Biochemist: This site on a Microbacterium MarR family winged helix-turn-helix regulator mixes charged side chains, small nonpolar patches and exposed backbone. How can a 72-residue minibinder pay for stripping water from such a surface?

The target: MTDATTQGDDIVTAYLEFRRADADVQTRVRAVTGLADNEIRVMEYVISTATAGQDATPSDISRRLGISSASTTALLDRLERAGMVERASHPTDRRSILISATPEAERRLASTMGDYDERLRKVARSLEPDDRVVVAEFFTDLADAARSVAQPATD

The starting binder: DESEIREELRSIIADIRELAEESDGEEAAILQGFLNRFQQTADALDSGNENAVRYFRIILRQYLGYLAISLQ

This is the structural model for those sequences.
């Protein structure tokens, strides 16, 4: 139920409902692909970043997932051996390595991760521009809060 | 092979510029991202970077995937 007198509770309730639905998608992806949780998170990031017209780097992956650079390298090595990602040198900074999903990975993930990403983008596009700003800020704040709990001030 | 890629690259860059001018908001930003990456590829190809062709094929695949989703 969503009436004006419960807007704060409605937001939290809606967020928790989203989290349950999102967890169901992740469970399905694990069952279909056999990928571990962090492998799925990497593939989600790489695919969504490519769809947004941008490059993905191991540094960005490490930062986004909150894991060490060594763990990121090991994860990417495993995904590359499995044919899920490929590495390429950055075109203007040869020290930088770029990560992309392979055509095989895109085909294997299209019916779950790809479809999910497309549906999320359609929902976001349905928002008016001012509403998009507010929603983006809300999710940014939630991510910051979650990071604070997962990584209390150690540096 | 490189001459064909240079010609295709010029065509793609021109097409994306036109699409970006006709787009707004998030769609324009995404197209600008692809435009920047294709322009970097052209620079890399001109400077003899051996990885330019591989990078081109990767971003072309991503761009065509984006078009298939966004233009339907």
């Amino acid at each position: 139920m969503t009436d004006a007198t419960t807007q704060g509770d409605d937001i939290v309730t809606a967020y928790l409902e989203f989290r349950r639905a999102d967890a169901d998608v992740q469970t399905r992806v694990r069952a279909v692909t056999g990928l571990a949780d962090n492998e799925i998170r990497v593939m989600e990031y790489v695919i969504s970043t490519a769809t947004a017209g941008q490059d993905a780097t191991p540094s960005d992956i490490s930062r986004r997932l909150g894991i060490s650079s060594a763990s990121t390298t090991a994860l990417l090595d495993r995904l590359e051996r499995a044919g899920m990602v490929e590495r390429a040198s950055h075109p203007t900074d040869r020290r930088s390595i770029l990560i992309s999903a392979t055509p095989e990975a895109e085909r294997r993930l299209a019916s779950t991760m790809g479809d999910y990403d497309e549906r999320l983008r359609k929902v976001a596009r349905s928002l008016e521009p001012d509403d998009r700003v507010v929603v983006a800020e809300f999710f940014t704040d939630l991510a910051d809060a979650a990071r604070s709990v997962a990584q209390p001030a150690t540096d | 092979d490189e001459s064909e890629i240079r010609e295709e690259l010029r065509s793609i860059i021109a097409d994306i510029r036109e699409l970006a001018e006709e787009s707004d908001g998030e769609e324009a930003a995404i197209l600008q991202g692809f435009l920047n990456r294709f322009q970097q590829t052209a620079d890399a190809l001109d400077s003899g970077n051996e990885n330019a062709v591989r990078y081109f094929r990767i971003i072309l695949r991503q761009y065509l995937g984006y078009l298939a989703i966004s233009l339907q």

Structural biologist: It needs to replace that water with well-placed partners, here from its second and third helices and their connecting loop. All structures and binding changes we discuss are computed, not measured.

Biochemist: Take F34M, R54Q and I58M. Binder Phe34 rests on target Gly53, Arg54 pairs with target Glu86 and hydrogen-bonds to Arg87's backbone, and Ile58 leans on Glu86. Is binding increased, decreased or unchanged?

Structural biologist: Greatly decreased, by prediction. Met34 keeps the Gly53 contact and Met58 shifts to target Ser100, but neutral Gln54 only grazes Arg87 and Ala88. Losing the salt bridge probably contributes. The starting design remains the parent, our best so far.

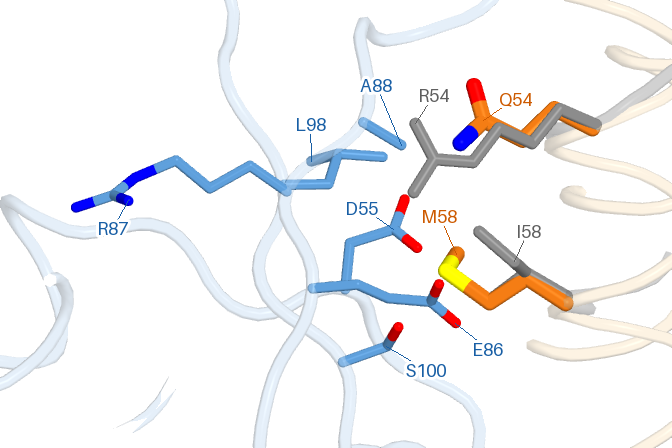
I58M and R54Q near target Glu86, Arg87 and Ser100, with old side chains gray, new ones orange and target residues blue. The close-ups each come from a single predicted structure, whose polar contacts are dashed; some don't hold up in repeat predictions, and the text doesn't count them.

Biochemist: How does affinity change with I30L, E50Q and R54L? Binder Ile30 touches target Ala52, Glu50 has no steady partner, and Arg54 holds target Glu86.

Structural biologist: Predicted affinity falls steeply, and no reliable complex emerges. Leucine cannot pair with a carboxylate, which may be part of it.

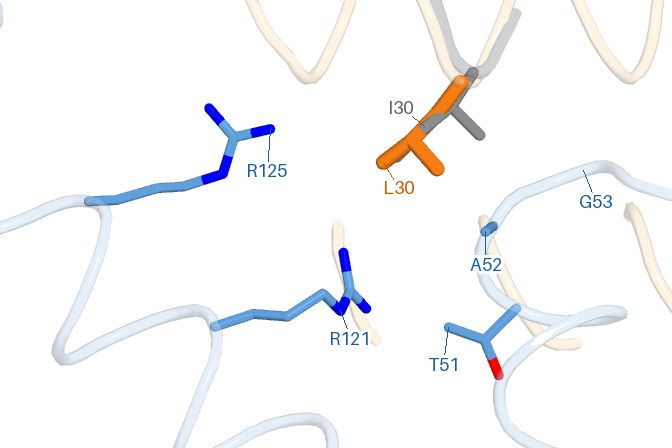
I30L near target Thr51, Ala52 and Gly53.

Biochemist: Binder Arg37 lies along target Gly53 and Gln54 and salt-bridges Asp55; binder Gln62 touches target Ala50. Keep or drop R37T with Q62E?

Structural biologist: Drop it; modelled binding suffers badly and the pose is uncertain. Threonine presumably lacks the reach and charge for Asp55.

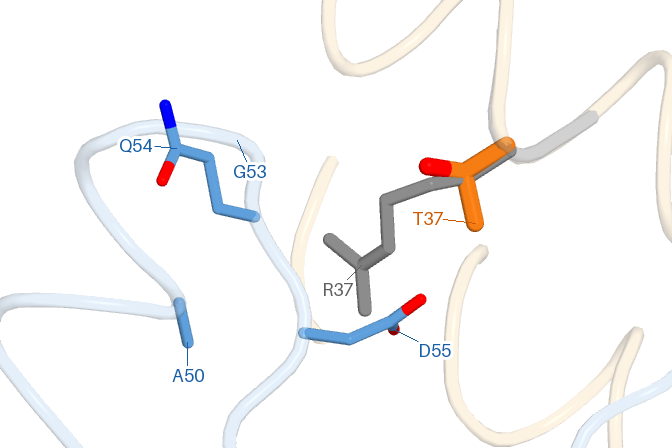
R37T overlaid on the parent's pose, near target Gln54 and Asp55.

Biochemist: What do you expect from I30L and F34A, where the binder covers target Ala52 and Gly53?

Structural biologist: Likely much impaired, with no dependable placement. Alanine may leave the glycine's backbone uncovered, though Leu30 could also be responsible.

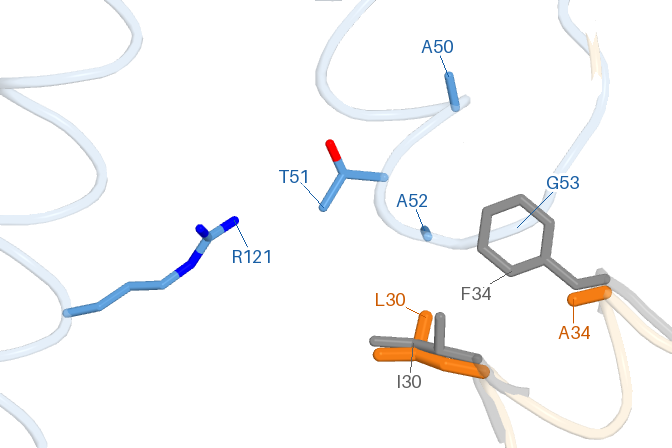
I30L and F34A near target Ala52 and Gly53.

Biochemist: Binder Tyr55 hydrogen-bonds to target Asp55 and contacts Pro91 and Leu98; binder Ile30 meets target Ala52, and Tyr66 brushes target Thr51. Is I30Y, Y55K, Y66Q worth ordering?

Structural biologist: No; it is predicted to bind far worse, and its docking is unresolved. Lysine could suit the aspartate but probably replaces the ring's nonpolar packing poorly.

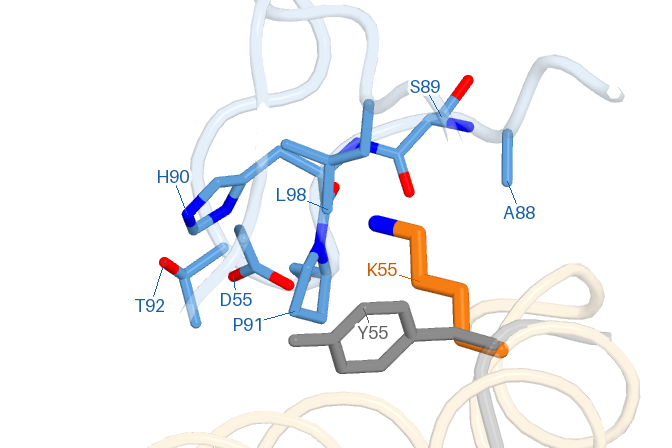
Y55K overlaid on the parent's pose, near target Asp55, Pro91 and Leu98.

Biochemist: Briefly, R37K, N49K and Y55W? Binder Arg37 and Tyr55 share target Asp55, and Asn49 hydrogen-bonds to target Pro91's backbone.

Structural biologist: Expected to diminish binding greatly, leaving no trustworthy geometry. Tryptophan is bulkier and lacks the hydroxyl, so aromaticity alone may not suffice.

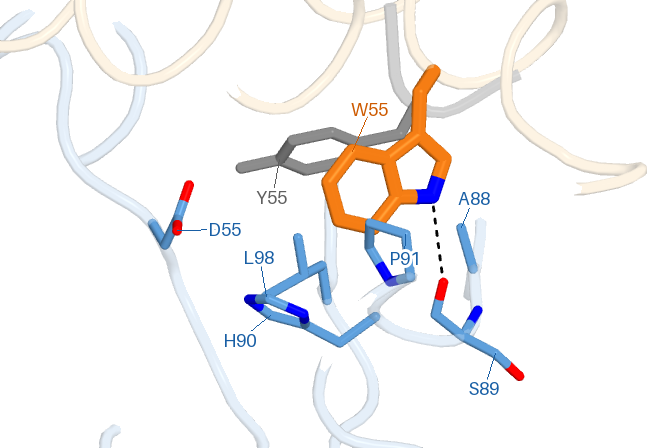
Y55W near target Asp55, Pro91 and Leu98.

Biochemist: Classify F34Y with N49M, replacing the binder's ring on target Gly53 and its amide at target Pro91.

Structural biologist: Predicted binding is decreased. Tyr34 stays on Gly53 and adds a hydrogen bond to target Ala50's backbone. Met49 trades its hydrogen bond for contact with target Thr92, which binder Gln40 leaves. These exchanges don't clearly explain the decline.

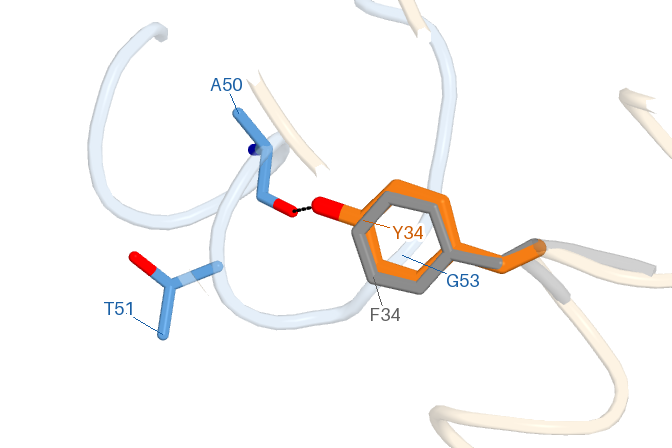
F34Y near target Ala50 and Gly53.

Biochemist: Describe Q40N, Y55V and R61V. Binder Gln40 touches target Thr92, and Tyr55 spans target Asp55 to Leu98. Binder Arg61 engages target Glu86, Ala101's backbone and Pro103.

Structural biologist: Computed affinity falls sharply, without a credible pose. Short, nonpolar valines probably strand the acidic partners.

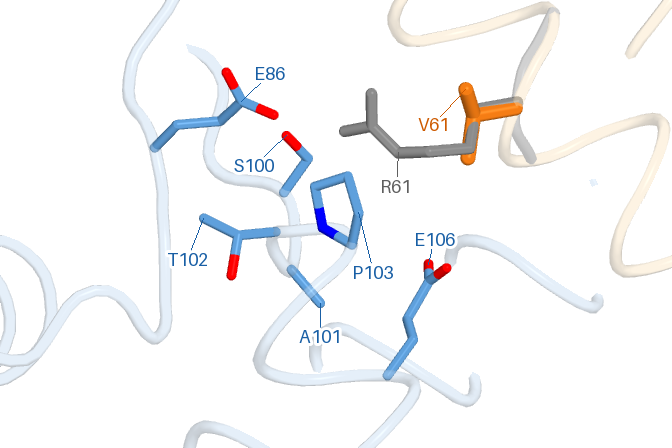
R61V overlaid on the parent's pose, near target Glu86, Ala101 and Pro103.

Biochemist: Would you keep F34W, A44E and R54A? The original residues meet target Gly53, Pro91 and Glu86, respectively.

Structural biologist: No; predicted binding suffers heavily and the arrangement is unclear. Ala54 cannot form the salt bridge, and the larger residues may crowd the target.

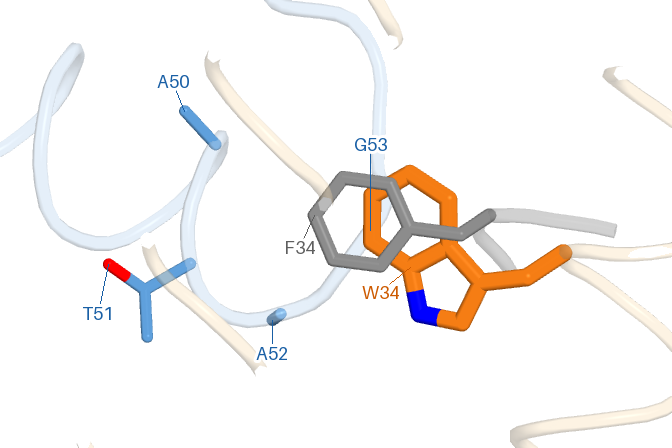
F34W near target Ala52 and Gly53.

Biochemist: How does R37K with Q62E compare, changing the binder's partners for target Asp55 and Ala50?

Structural biologist: Likely impaired. Lys37 keeps the salt bridge and hydrogen-bonds to target Gln54's backbone, while Glu62 adds a hydrogen bond to target Ser100. However, binder Tyr55 loses Asp55. Preserving charge may not preserve the surrounding network.

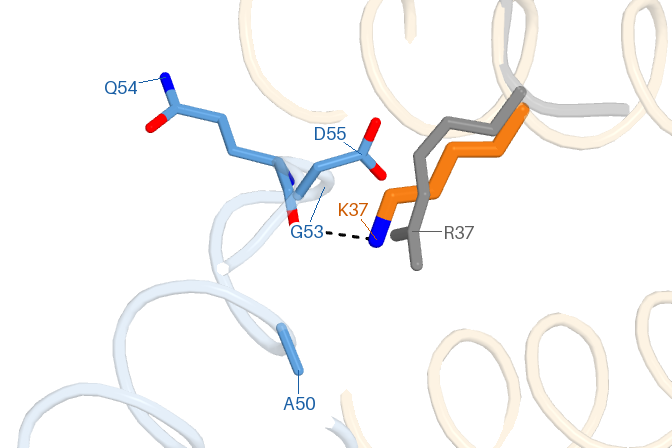
R37K near target Gln54 and Asp55.

Biochemist: Better or worse with E26D, F34V and R37V? Binder Glu26 skims target Arg121, while Phe34 and Arg37 cover the target's Gly53–Asp55 loop.

Structural biologist: Far worse in the prediction, with no settled binding mode. Valines likely cover that loop poorly, and they favor helices only weakly.

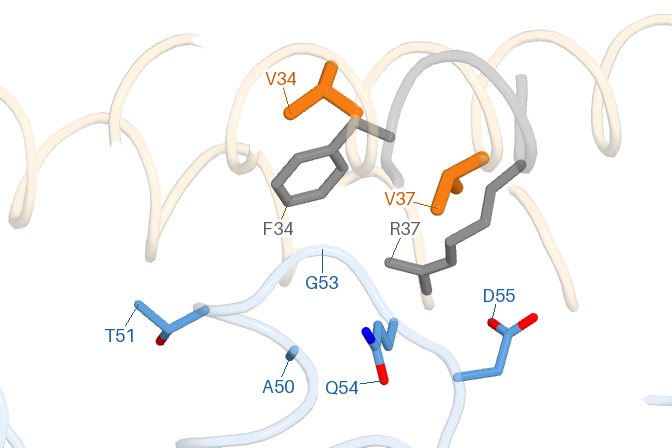
R37V and F34V overlaid on the parent's pose, near target Gly53 and Asp55.

Biochemist: What about G33D and Y66N? Binder Gly33 and Tyr66 only graze target Gly53 and Thr51, respectively.

Structural biologist: Expected to weaken binding greatly; the binder cannot be placed reliably. Such light contacts don't explain that, though aspartate might not fit where glycine does.

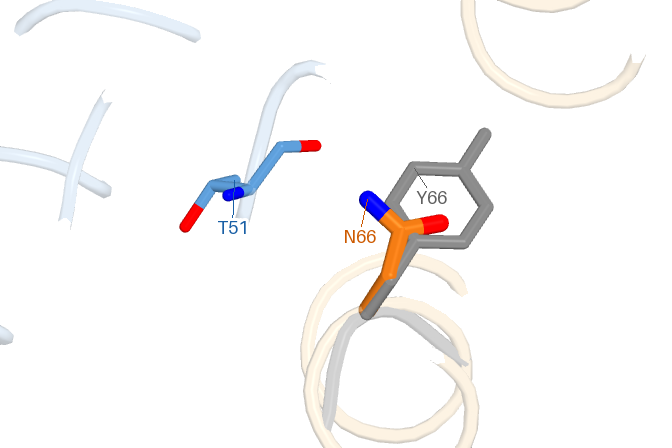
Y66N overlaid on the parent's pose, near target Thr51.

Biochemist: Which way does binding go with N51R and R61Y? Binder Asn51 rests on target Ser89, and Arg61 links target Glu86 and Ala101.

Structural biologist: Down, as modelled. Arg51 additionally reaches target Arg94. Tyr61 retains target Pro103 and hydrogen-bonds to Glu106, but gives up Glu86 and Ala101; binder Ile58 also leaves Glu86. The new contacts apparently don't compensate.

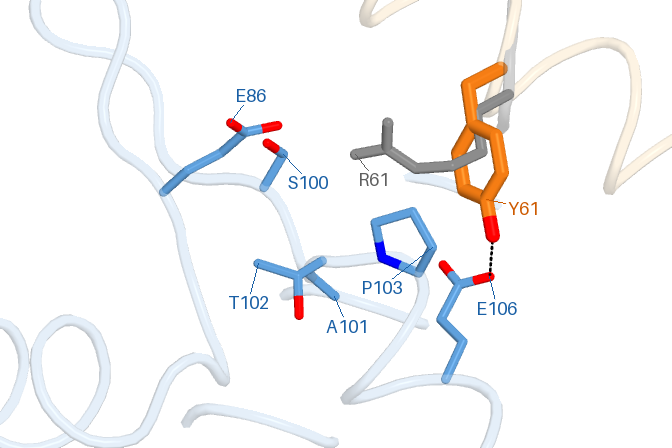
R61Y near target Glu86, Pro103 and Glu106.

Biochemist: What happens with A44G and G65R? Binder Ala44 sits against target Pro91, and Gly65 has no steady contact.

Structural biologist: Predicted affinity rises, so this candidate becomes the parent. Gly44 skims target Pro91 and Thr92; Arg65 lightly touches target Ile47, Thr51 and Glu106. Binder Asn49 gains target Arg94, while Gln40 leaves Thr92. Removing the methyl may let the binder settle, and arginine favors a helix more than glycine does, but their contributions can't be separated.

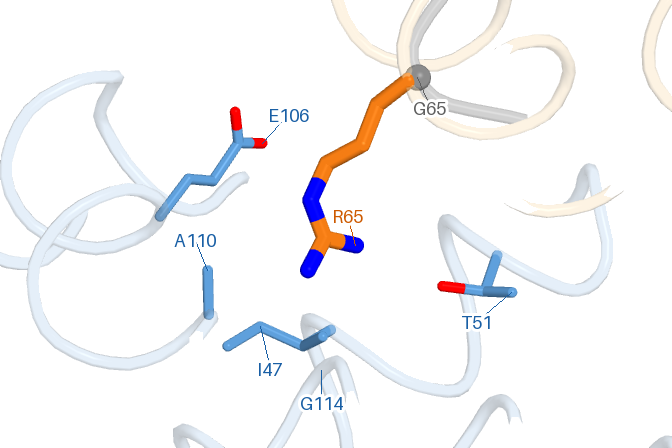
G65R near target Ile47, Thr51 and Glu106.

Biochemist: Keep or drop F34H, Q40E and N49E? In this parent, Phe34 covers target Gly53 and Gln40 hydrogen-bonds to target His90. Binder Asn49 bonds to the backbone of His90 and Pro91.

Structural biologist: Keep it as the new parent; modelled binding improves. His34 still covers Gly53 and hydrogen-bonds to the backbone there and at target Thr51. Glu40 keeps the His90 bond and adds packing, while binder Asn51 picks up His90's backbone. Those gains seemingly outweigh Glu49's lost hydrogen bonds and the lost salt bridges from binder Glu26 and Arg61 to target Arg121 and Glu106. No single mutation can claim the credit.

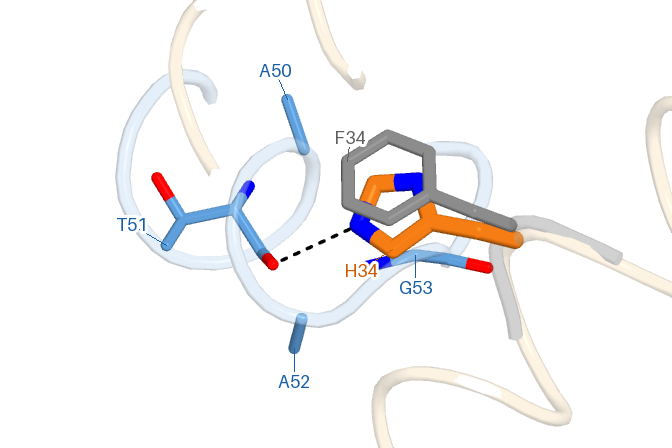
F34H near target Thr51 and Gly53.

Biochemist: Against that parent, how do R37W, E49H and Y66E fare? Binder Arg37 holds target Asp55 and Gly53's backbone; Glu49 brushes target Pro91 and Arg94, and Tyr66 grazes target Thr51.

Structural biologist: Likely severely impaired, with the pose in doubt. Tryptophan supplies bulk without the charge Asp55 appears to favor.

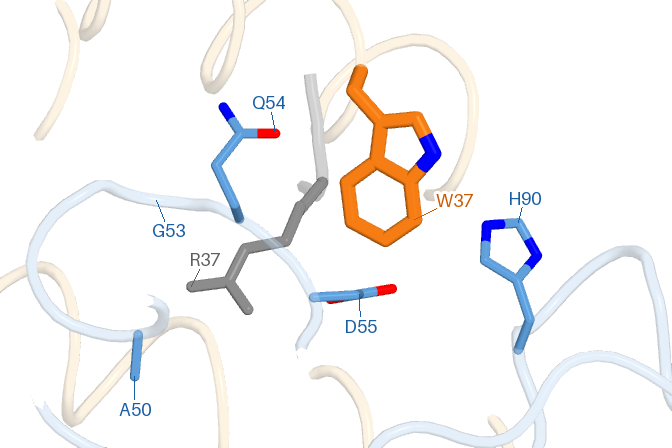
R37W overlaid on the parent's pose, near target Gly53 and Asp55.

Biochemist: Should I order R37Y, R61L, Q62T? Binder Arg37 and Arg61 pair with target Asp55 and Glu86, and both Arg61 and Gln62 now hydrogen-bond to target Ser100.

Structural biologist: No; predicted binding drops steeply, and no convincing complex forms. Removing positive charge opposite both acids is a plausible cause.

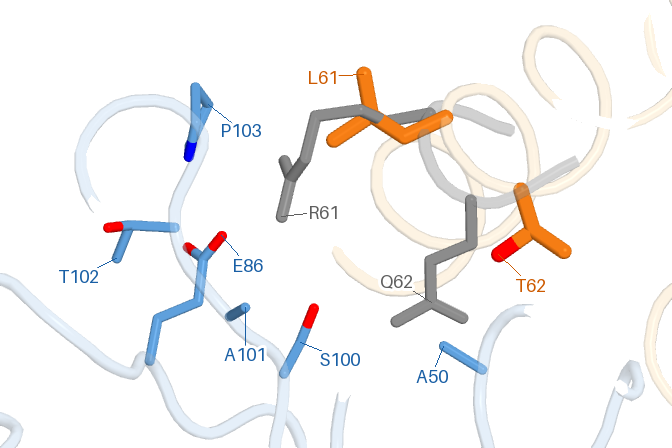
R61L and Q62T overlaid on the parent's pose, near target Glu86 and Ser100.

Biochemist: And G44N, R54N and Y66D? Binder Gly44 skims target Pro91, Arg54 holds target Glu86, Arg87 and Ala88, and Tyr66 brushes target Thr51.

Structural biologist: Expected to diminish binding greatly, with no firm placement. Asparagine is probably too short and neutral at 54, and may crowd position 44.

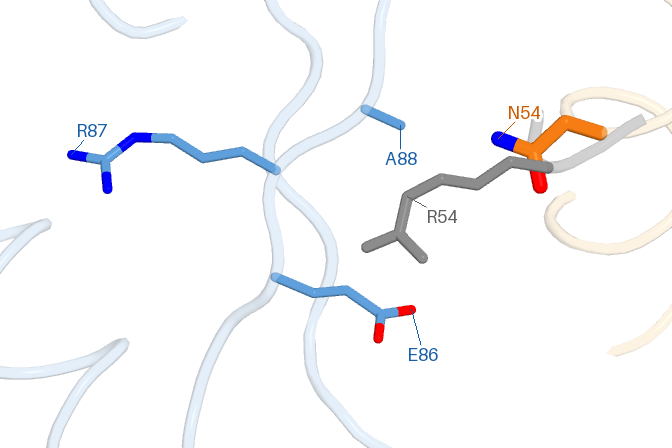
R54N near target Glu86, Arg87 and Ala88.

Biochemist: Which design comes out best?

Structural biologist: The one carrying F34H, Q40E, A44G, N49E and G65R. Its modelled interface is confident, and its predicted binding far exceeds the starting design's.

The final binder: DESEIREELRSIIADIRELAEESDGEEAAILQGHLNRFQETADGLDSGEENAVRYFRIILRQYLRYLAISLQ

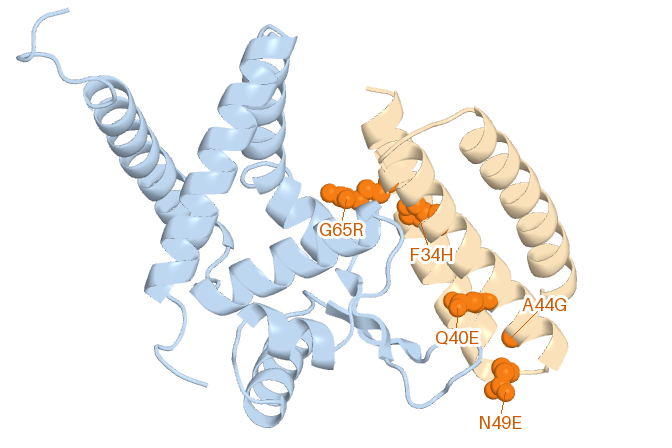
The final complex, with the target pale blue, the binder pale orange and side chains that differ from the start as orange spheres.

Biochemist: What does this target want from a binder?

Structural biologist: The predictions favor long, positive side chains facing its acids: binder Arg37 at target Asp55, and binder Arg54, Arg57 and Arg61 around target Glu86. Binder Tyr55 supplies a hydroxyl for Asp55 and a ring for target His90, Pro91 and Leu98, with binder Ile30 and Ile58 adding nonpolar packing.

Around these, they favor a compact polar ring at 34 against the target's loop backbone, hydrogen-bonding partners for His90 at 40 and 51, a tiny residue at 44, and Gln62 and Arg65 reaching target Ser100 and Thr51.

They disfavor replacing Arg37, Arg54, Arg61 or Tyr55, and even the lightly engaged Tyr66 seems best left alone. Since mutations always come in groups here, each preference is an inference.